Tuning a minibinder against a Bifidobacterium endonuclease

The starting design is a helical minibinder of 86 residues that sits against an endonuclease from Bifidobacterium, using mainly its fourth helix and the loop just before it. The structures and binding effects described here all come from computation, not measurement, and may be mistaken.

The target sequence is: MSNNPRYQHVNRERQRQRWKAQALPCAICGQAIDYTLKAPHPYSFVIDEIIPLKHGGTLTYDNQEPAHWWCNRIKSTHSLTWARHKVHELIQQNKAPQHHNEHTTTPIAPSHWFN

The starting binder is: MKILTFEEFRKLSDEEKAEYREELKDPKAAIDVFKANVAQQKDFGFNVNDKEMFRIYVDGLKELINEYLGDLGIKFTEEDLEELLQ

Backbone model:
């Protein structure tokens, strides 16, 4: 078992609940977040660390923002400013993920992963 | 093999956990468990129409799979995950 698992578990879940209650849009793309979606849905909610942990960022509220999972993946270890520009560019190029439930079609991702 | 949620896994005895982990050492079985847990969630699928975005999605899925299996006490190498995900 990890050291102090109760503290780590409760702390992160409390952070998630605090963000969900505010119902804020994605800090990267600006579009609304459906907080009922779960990973690995590309539009599911994640907490983004503004300064990445790799670059000395903390797991505290002042270094956090809500985001879509796919936007957070694009941001990676880049700045928020860079991520906003890049995601906007991808949306303009029609490269953002599309929800398959607008159509009854099979997902484009290889079917052996999900069927 | 019975596909367990993380909650169900946590309730297993130590001996039962060891048996379940042994079955999950087969990468195909581990992927099936991941898919079953995700399939319990609404609106899983999406349309990816770009090679760069598809690759980013694949990398993200590898991380999620490894995190899920890590919660079960099992980790695959990057090579194992690459082989299963192309």

Along the binder's fourth helix, Met53, Ile56 and Tyr57 cover a helical patch of the target made of Trp69, Trp70, Arg73 and Ile74, and binder Glu63 forms a salt bridge with that arginine. Binder Leu61 and Leu64 reach the target loop around Pro40. In the binder's own loop, Phe46 lies against target Pro42 and Pro97, Asn47 meets target Gln98, and Asp50 pairs with target Lys95. Each mutant is made from the current lead, the best design so far, and compared with it.

The first mutant, Y68E, is predicted to bind more tightly and becomes the current lead. Neither tyrosine nor glutamate at this fourth-helix position keeps a lasting contact with the target. The binder settles into a different placement, but no direct interaction explains the gain.

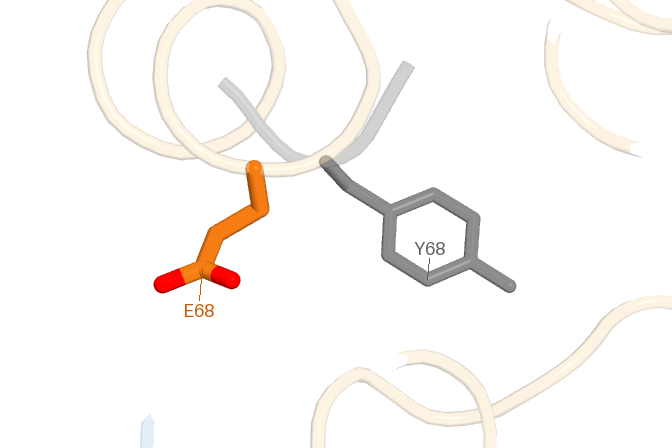
Y68E, with the old side chain in gray and the new in orange; target residues, blue in the close-ups, are too distant to appear here. These views use one predicted model apiece and draw its polar contacts as dashes; a bond that most other predictions lack is treated as absent in the text.

F44W, in the third helix, leaves predicted binding about the same and is not kept. Phenylalanine rests on target His41 and Pro42, and the larger tryptophan also reaches Pro40. Meanwhile, target Pro97 exchanges binder Phe46 for Tyr57 as a partner. The wider coverage brings no net benefit in this design.

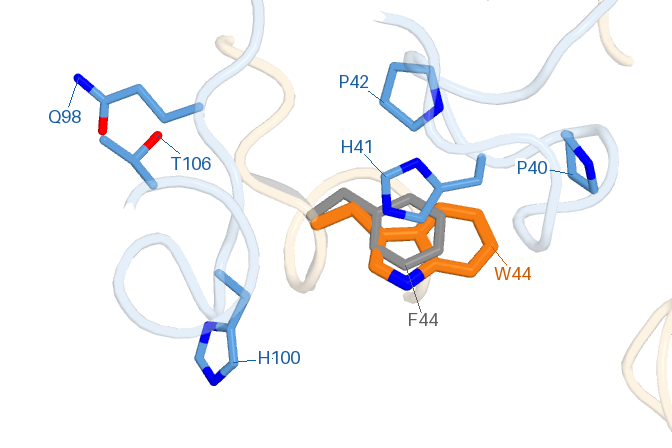
F44W beside target Pro40, His41 and Pro42.

With L61V, the predicted effect is neutral, so leucine stays. Both side chains only graze target Pro40 and Trp69 from the fourth helix. Although the binder shifts, there is probably little to lose by shortening a residue so lightly engaged.

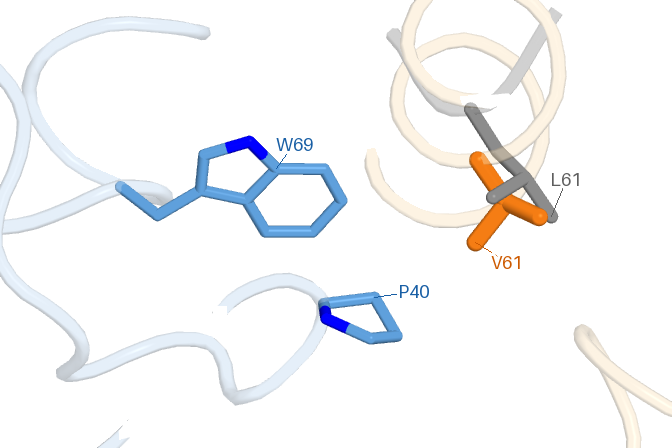
L61V with target Pro40 and Trp69.

Y57V has a positive predicted effect and joins Y68E in the current lead. Tyrosine at this fourth-helix position leans on target Trp69, whereas valine has no persistent partner on the target. Binder Phe46 now reaches Trp69, which suggests that removing the bulky tyrosine lets another ring fit against the tryptophan.

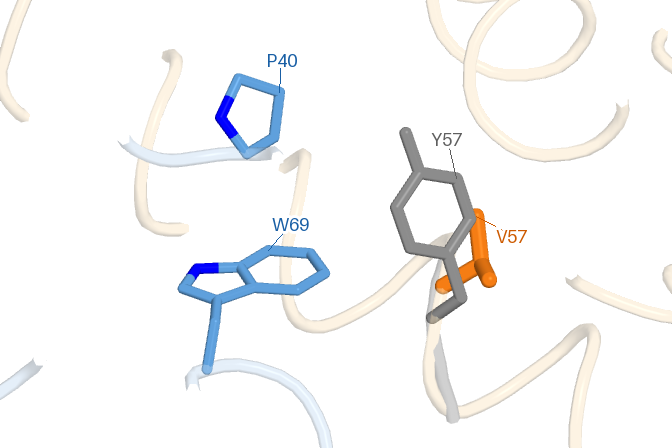
Y57V near target Pro40 and Trp69.

The double mutant K2N+G45F is predicted to bind more weakly and is dropped. Binder position 2, in a loop, holds no contact in either form. Gly45, in the loop before the fourth helix, makes a backbone-to-backbone hydrogen bond with target Gln98, and phenylalanine trades this for packing against target Pro42 and Pro97. The binder moves, its Phe44 takes over the hydrogen bond, and its Phe46 leaves target Pro42, Trp69 and Trp70 for Gln98. The new ring may be displacing its neighbor, though the two substitutions are not tested separately.

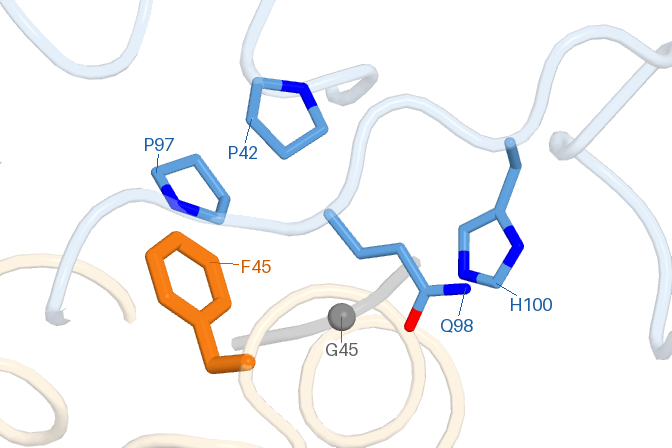
G45F among target Pro42, Pro97, Gln98 and His100.

For Q41H+F44Y, both in the third helix, the predicted effect is strongly negative, and the current lead stands. Histidine keeps glutamine's hydrogen bond to the backbone of target Pro40 and adds packing there, while tyrosine meets target His41 and Pro42 just as phenylalanine does. These contacts do not account for so large a loss.

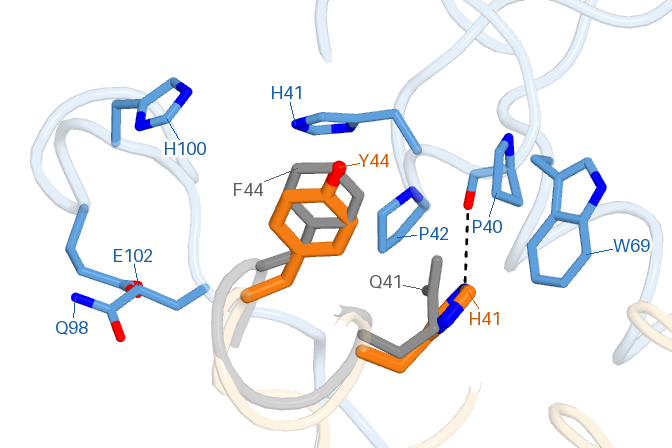
Q41H+F44Y with target Pro40, His41, Pro42 and Trp69.

R10M+Q41M is predicted to bind far more weakly and is set aside. Binder Arg10, in the first helix, hydrogen-bonds to the backbone of target Ala39, and binder Gln41 does the same at target Pro40. A methionine side chain cannot donate either bond. Met10 loses touch with the target, while Met41 lies against target Pro40 and Trp69 in a shifted complex. The added packing probably fails to repay the lost polar contacts, but the cost cannot be divided between the substitutions.

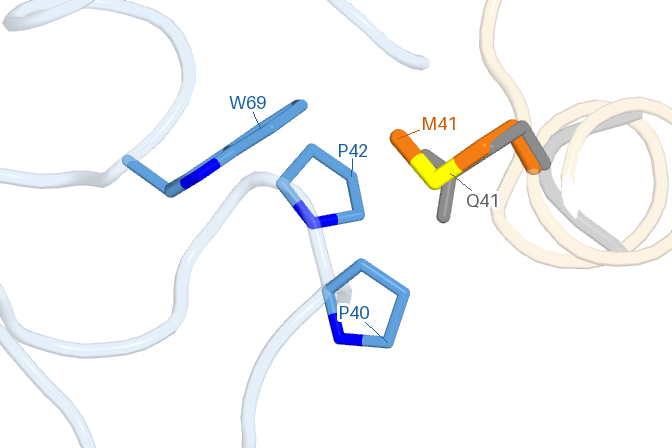
Q41M next to target Pro40, Pro42 and Trp69.

F44Y alone makes no real difference to predicted binding and is not carried forward. The ring still sits on target His41 and Pro42, although binder Glu63 loses a salt bridge with target Arg6. Since tyrosine is tolerated by itself, the large loss in Q41H+F44Y points to the histidine, either alone or in combination with it.

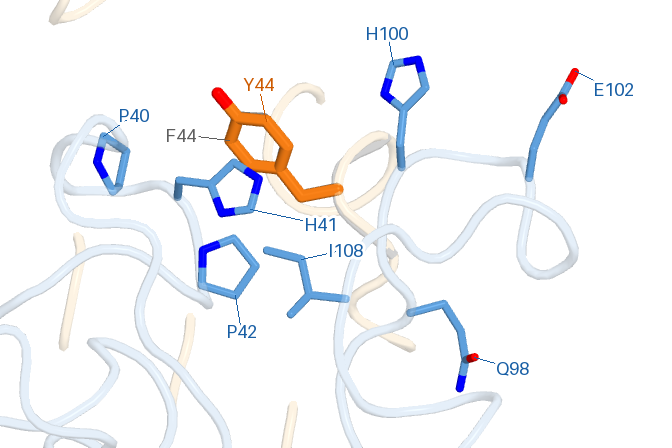
F44Y alongside target Pro40, His41 and Pro42.

E52K has a large negative predicted effect, so glutamate stays. This fourth-helix residue forms a salt bridge with target Lys86, and the substitution puts a positive charge next to that lysine instead. Turning attraction into repulsion is the likely cause.

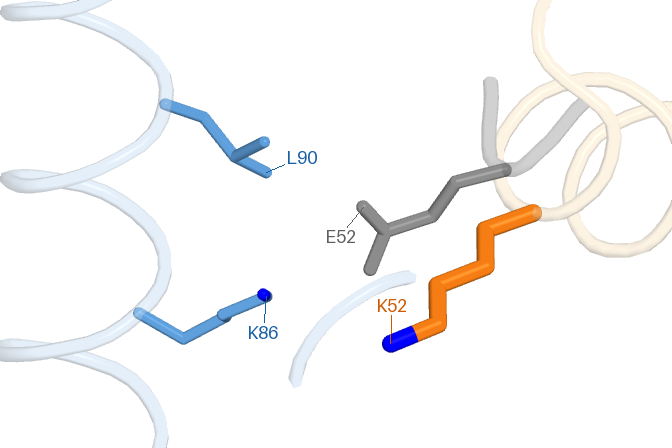
E52K with target Lys86 and Leu90.

K2Y+I3L, in the binder's N-terminal loop, is predicted to bind more weakly and is not kept. Position 2 remains unengaged, and Leu3 gains a contact with target Trp113 that isoleucine lacks. Nothing in these contacts explains the decline.

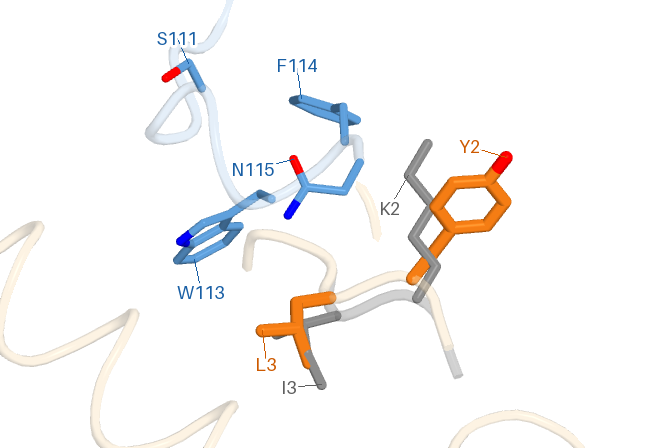
K2Y+I3L near target Ser111, Trp113, Phe114 and Asn115.

With A39E, predicted binding is essentially unchanged, and the current lead keeps its alanine. Neither residue at this third-helix site engages the target consistently, which may be why the new charge is tolerated. Elsewhere, binder Ile56 picks up target Trp70 without evident benefit.

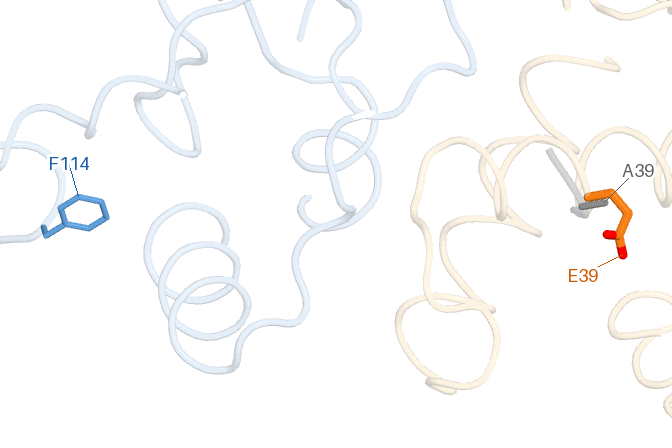
A39E and target Phe114.

The predicted effect of Q41F+D50E is strongly negative, and the pair is discarded. In the binder loop, Glu50 preserves aspartate's packing and salt bridge with target Lys95. Binder Phe41 touches target Pro40, Pro42 and Trp69 but gives up the hydrogen bond to the Pro40 backbone, and binder Phe46 loses Trp69. Crowding by the new ring is plausible, though a cost from the longer acid cannot be excluded.

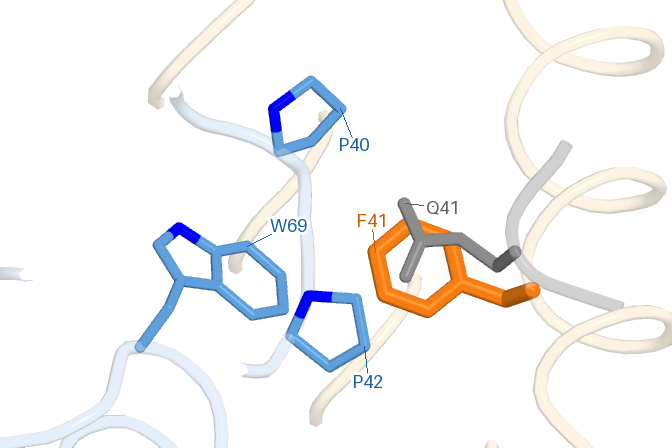
Q41F beside target Pro40, Pro42 and Trp69.

G45D+L61F is predicted to bind much more weakly and goes no further. In the current lead, Gly45 makes its backbone bond with target Gln98 and Leu61 rests on target Pro40. The mutant cannot be placed reliably on the target, so its contacts are unknown. The loop may need glycine's small size or backbone freedom, or phenylalanine may be too large at position 61.

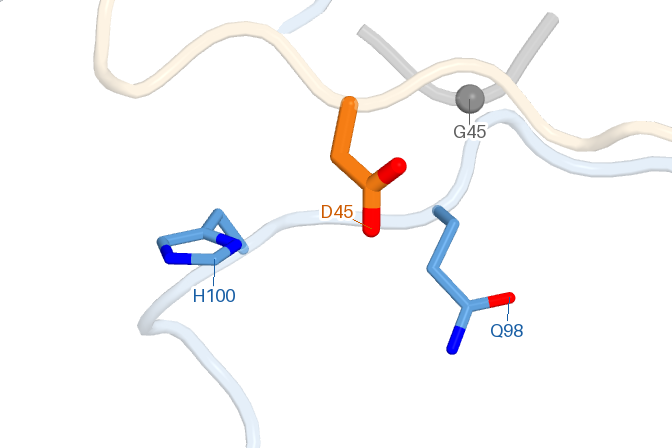
G45D with target Gln98 and His100.

Q41S+F46M is predicted to bind more tightly and becomes the current lead. The short serine loses the hydrogen bond to target Pro40. Methionine keeps phenylalanine's contacts with target Pro42 and Pro97 but not those with Trp69 and Trp70. Around them, packing grows: binder Phe44 reaches target Pro40, Met53 reaches target Leu90, and Ile56 reaches target Trp70. Slimmer side chains may let their neighbors settle closer, though neither substitution can take the credit alone.

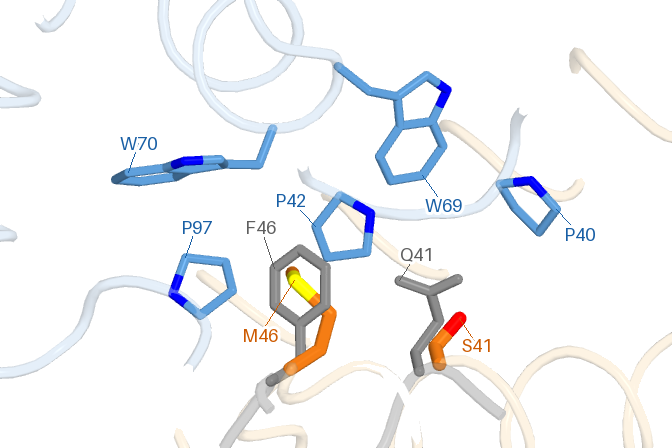
Q41S+F46M among target Pro40, Pro42, Trp69, Trp70 and Pro97.

For S41Q+F44W, the predicted effect is positive, and both substitutions are carried forward. The restored glutamine again bonds to the backbone of target Pro40 and also lies against Trp69. Tryptophan covers target Pro40, His41 and Pro42, as the phenylalanine it replaces does. The earlier neutral result for F44W hints that glutamine matters here, but the surrounding design has changed, so either substitution or both could be responsible.

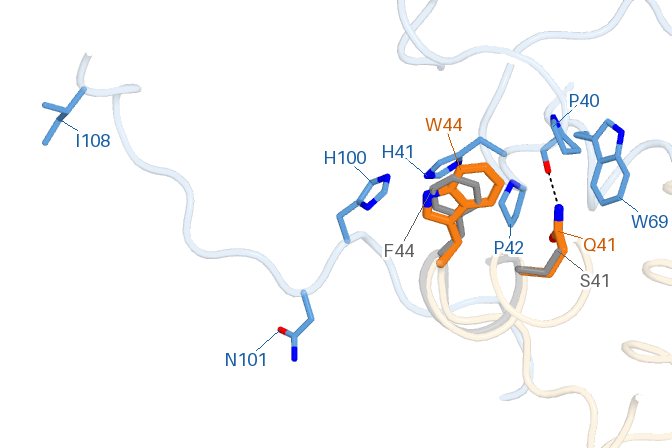
S41Q+F44W with target Pro40, His41, Pro42 and Trp69.

F6Y+D50P is predicted to bind far more weakly, leaving the current lead in place. Before the change, Phe6 in the binder's first helix rests on target Pro40, and binder Asp50 lies against target Lys95 in a salt bridge. The mutant has no dependable placement, so its contacts cannot be read. Proline carries no charge to pair with the lysine and may distort the loop, while tyrosine's hydroxyl may fit poorly beside Pro40; either could contribute.

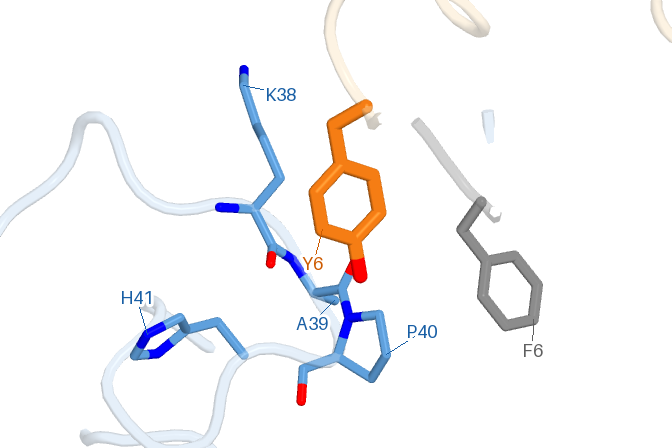
F6Y, overlaid on the earlier design's placement, with target Lys38, Ala39, Pro40 and His41.

W44L+G60A has a negative predicted effect and is not adopted. Leucine holds target His41 and Pro42 but misses Pro40. In the fourth helix, alanine presses on target Trp69 and Arg73, which glycine only brushes, while binder Ile56, Leu61 and Leu64 lose target Trp70, Pro40 and Ala39, respectively. The added methyl group may prop the helix away, the missing aromatic ring may loosen the fit, or both.

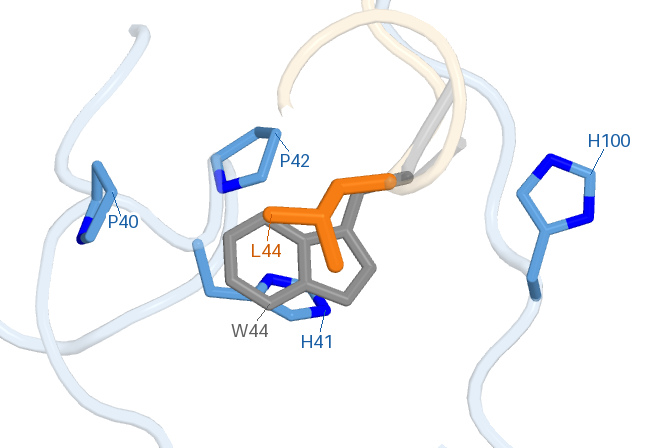
W44L beside target Pro40, His41, Pro42 and His100.

The best design in the series differs from the start by F44W+F46M+Y57V+Y68E. It is predicted to bind far more tightly than the starting binder, and its interface is modelled with confidence.

Its sequence is: MKILTFEEFRKLSDEEKAEYREELKDPKAAIDVFKANVAQQKDWGMNVNDKEMFRIVVDGLKELINEELGDLGIKFTEEDLEELLQ

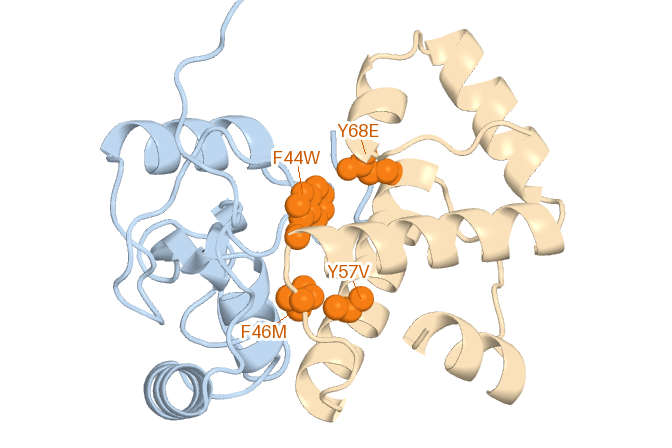
The whole final complex, with the target in pale blue, the binder in pale orange and the side chains that differ from the start as orange spheres.

Against this target, the predictions favor nonpolar cover for the loop around target Pro40 and the helical patch around target Trp70. On the binder, that means an aromatic ring at position 44, with Phe6, Leu61 and Leu64 also gathered at target Pro40, and Met46 spanning target Pro42 and Pro97. Binder Met53 and Ile56 cover the helical patch, and position 57 does better with a compact valine than with tyrosine.

The favored design also hydrogen-bonds to the target's backbone through binder Arg10, Gln41 and Gly45, and offers acids to its positive charges: binder Glu52 to target Lys86, Asp50 to target Lys95, and Glu63 to target Arg6 and Arg73. Binder Glu67 adds hydrogen bonds to target Ser2 and Asn4, and glutamate is preferred to tyrosine at binder position 68 despite making no lasting contact. The clearest thing to avoid is a positive charge at binder position 52. Less certainly, because the evidence comes from double mutants, the predictions disfavor histidine, methionine or phenylalanine at binder position 41, proline at 50, and replacing the glycines at 45 and 60.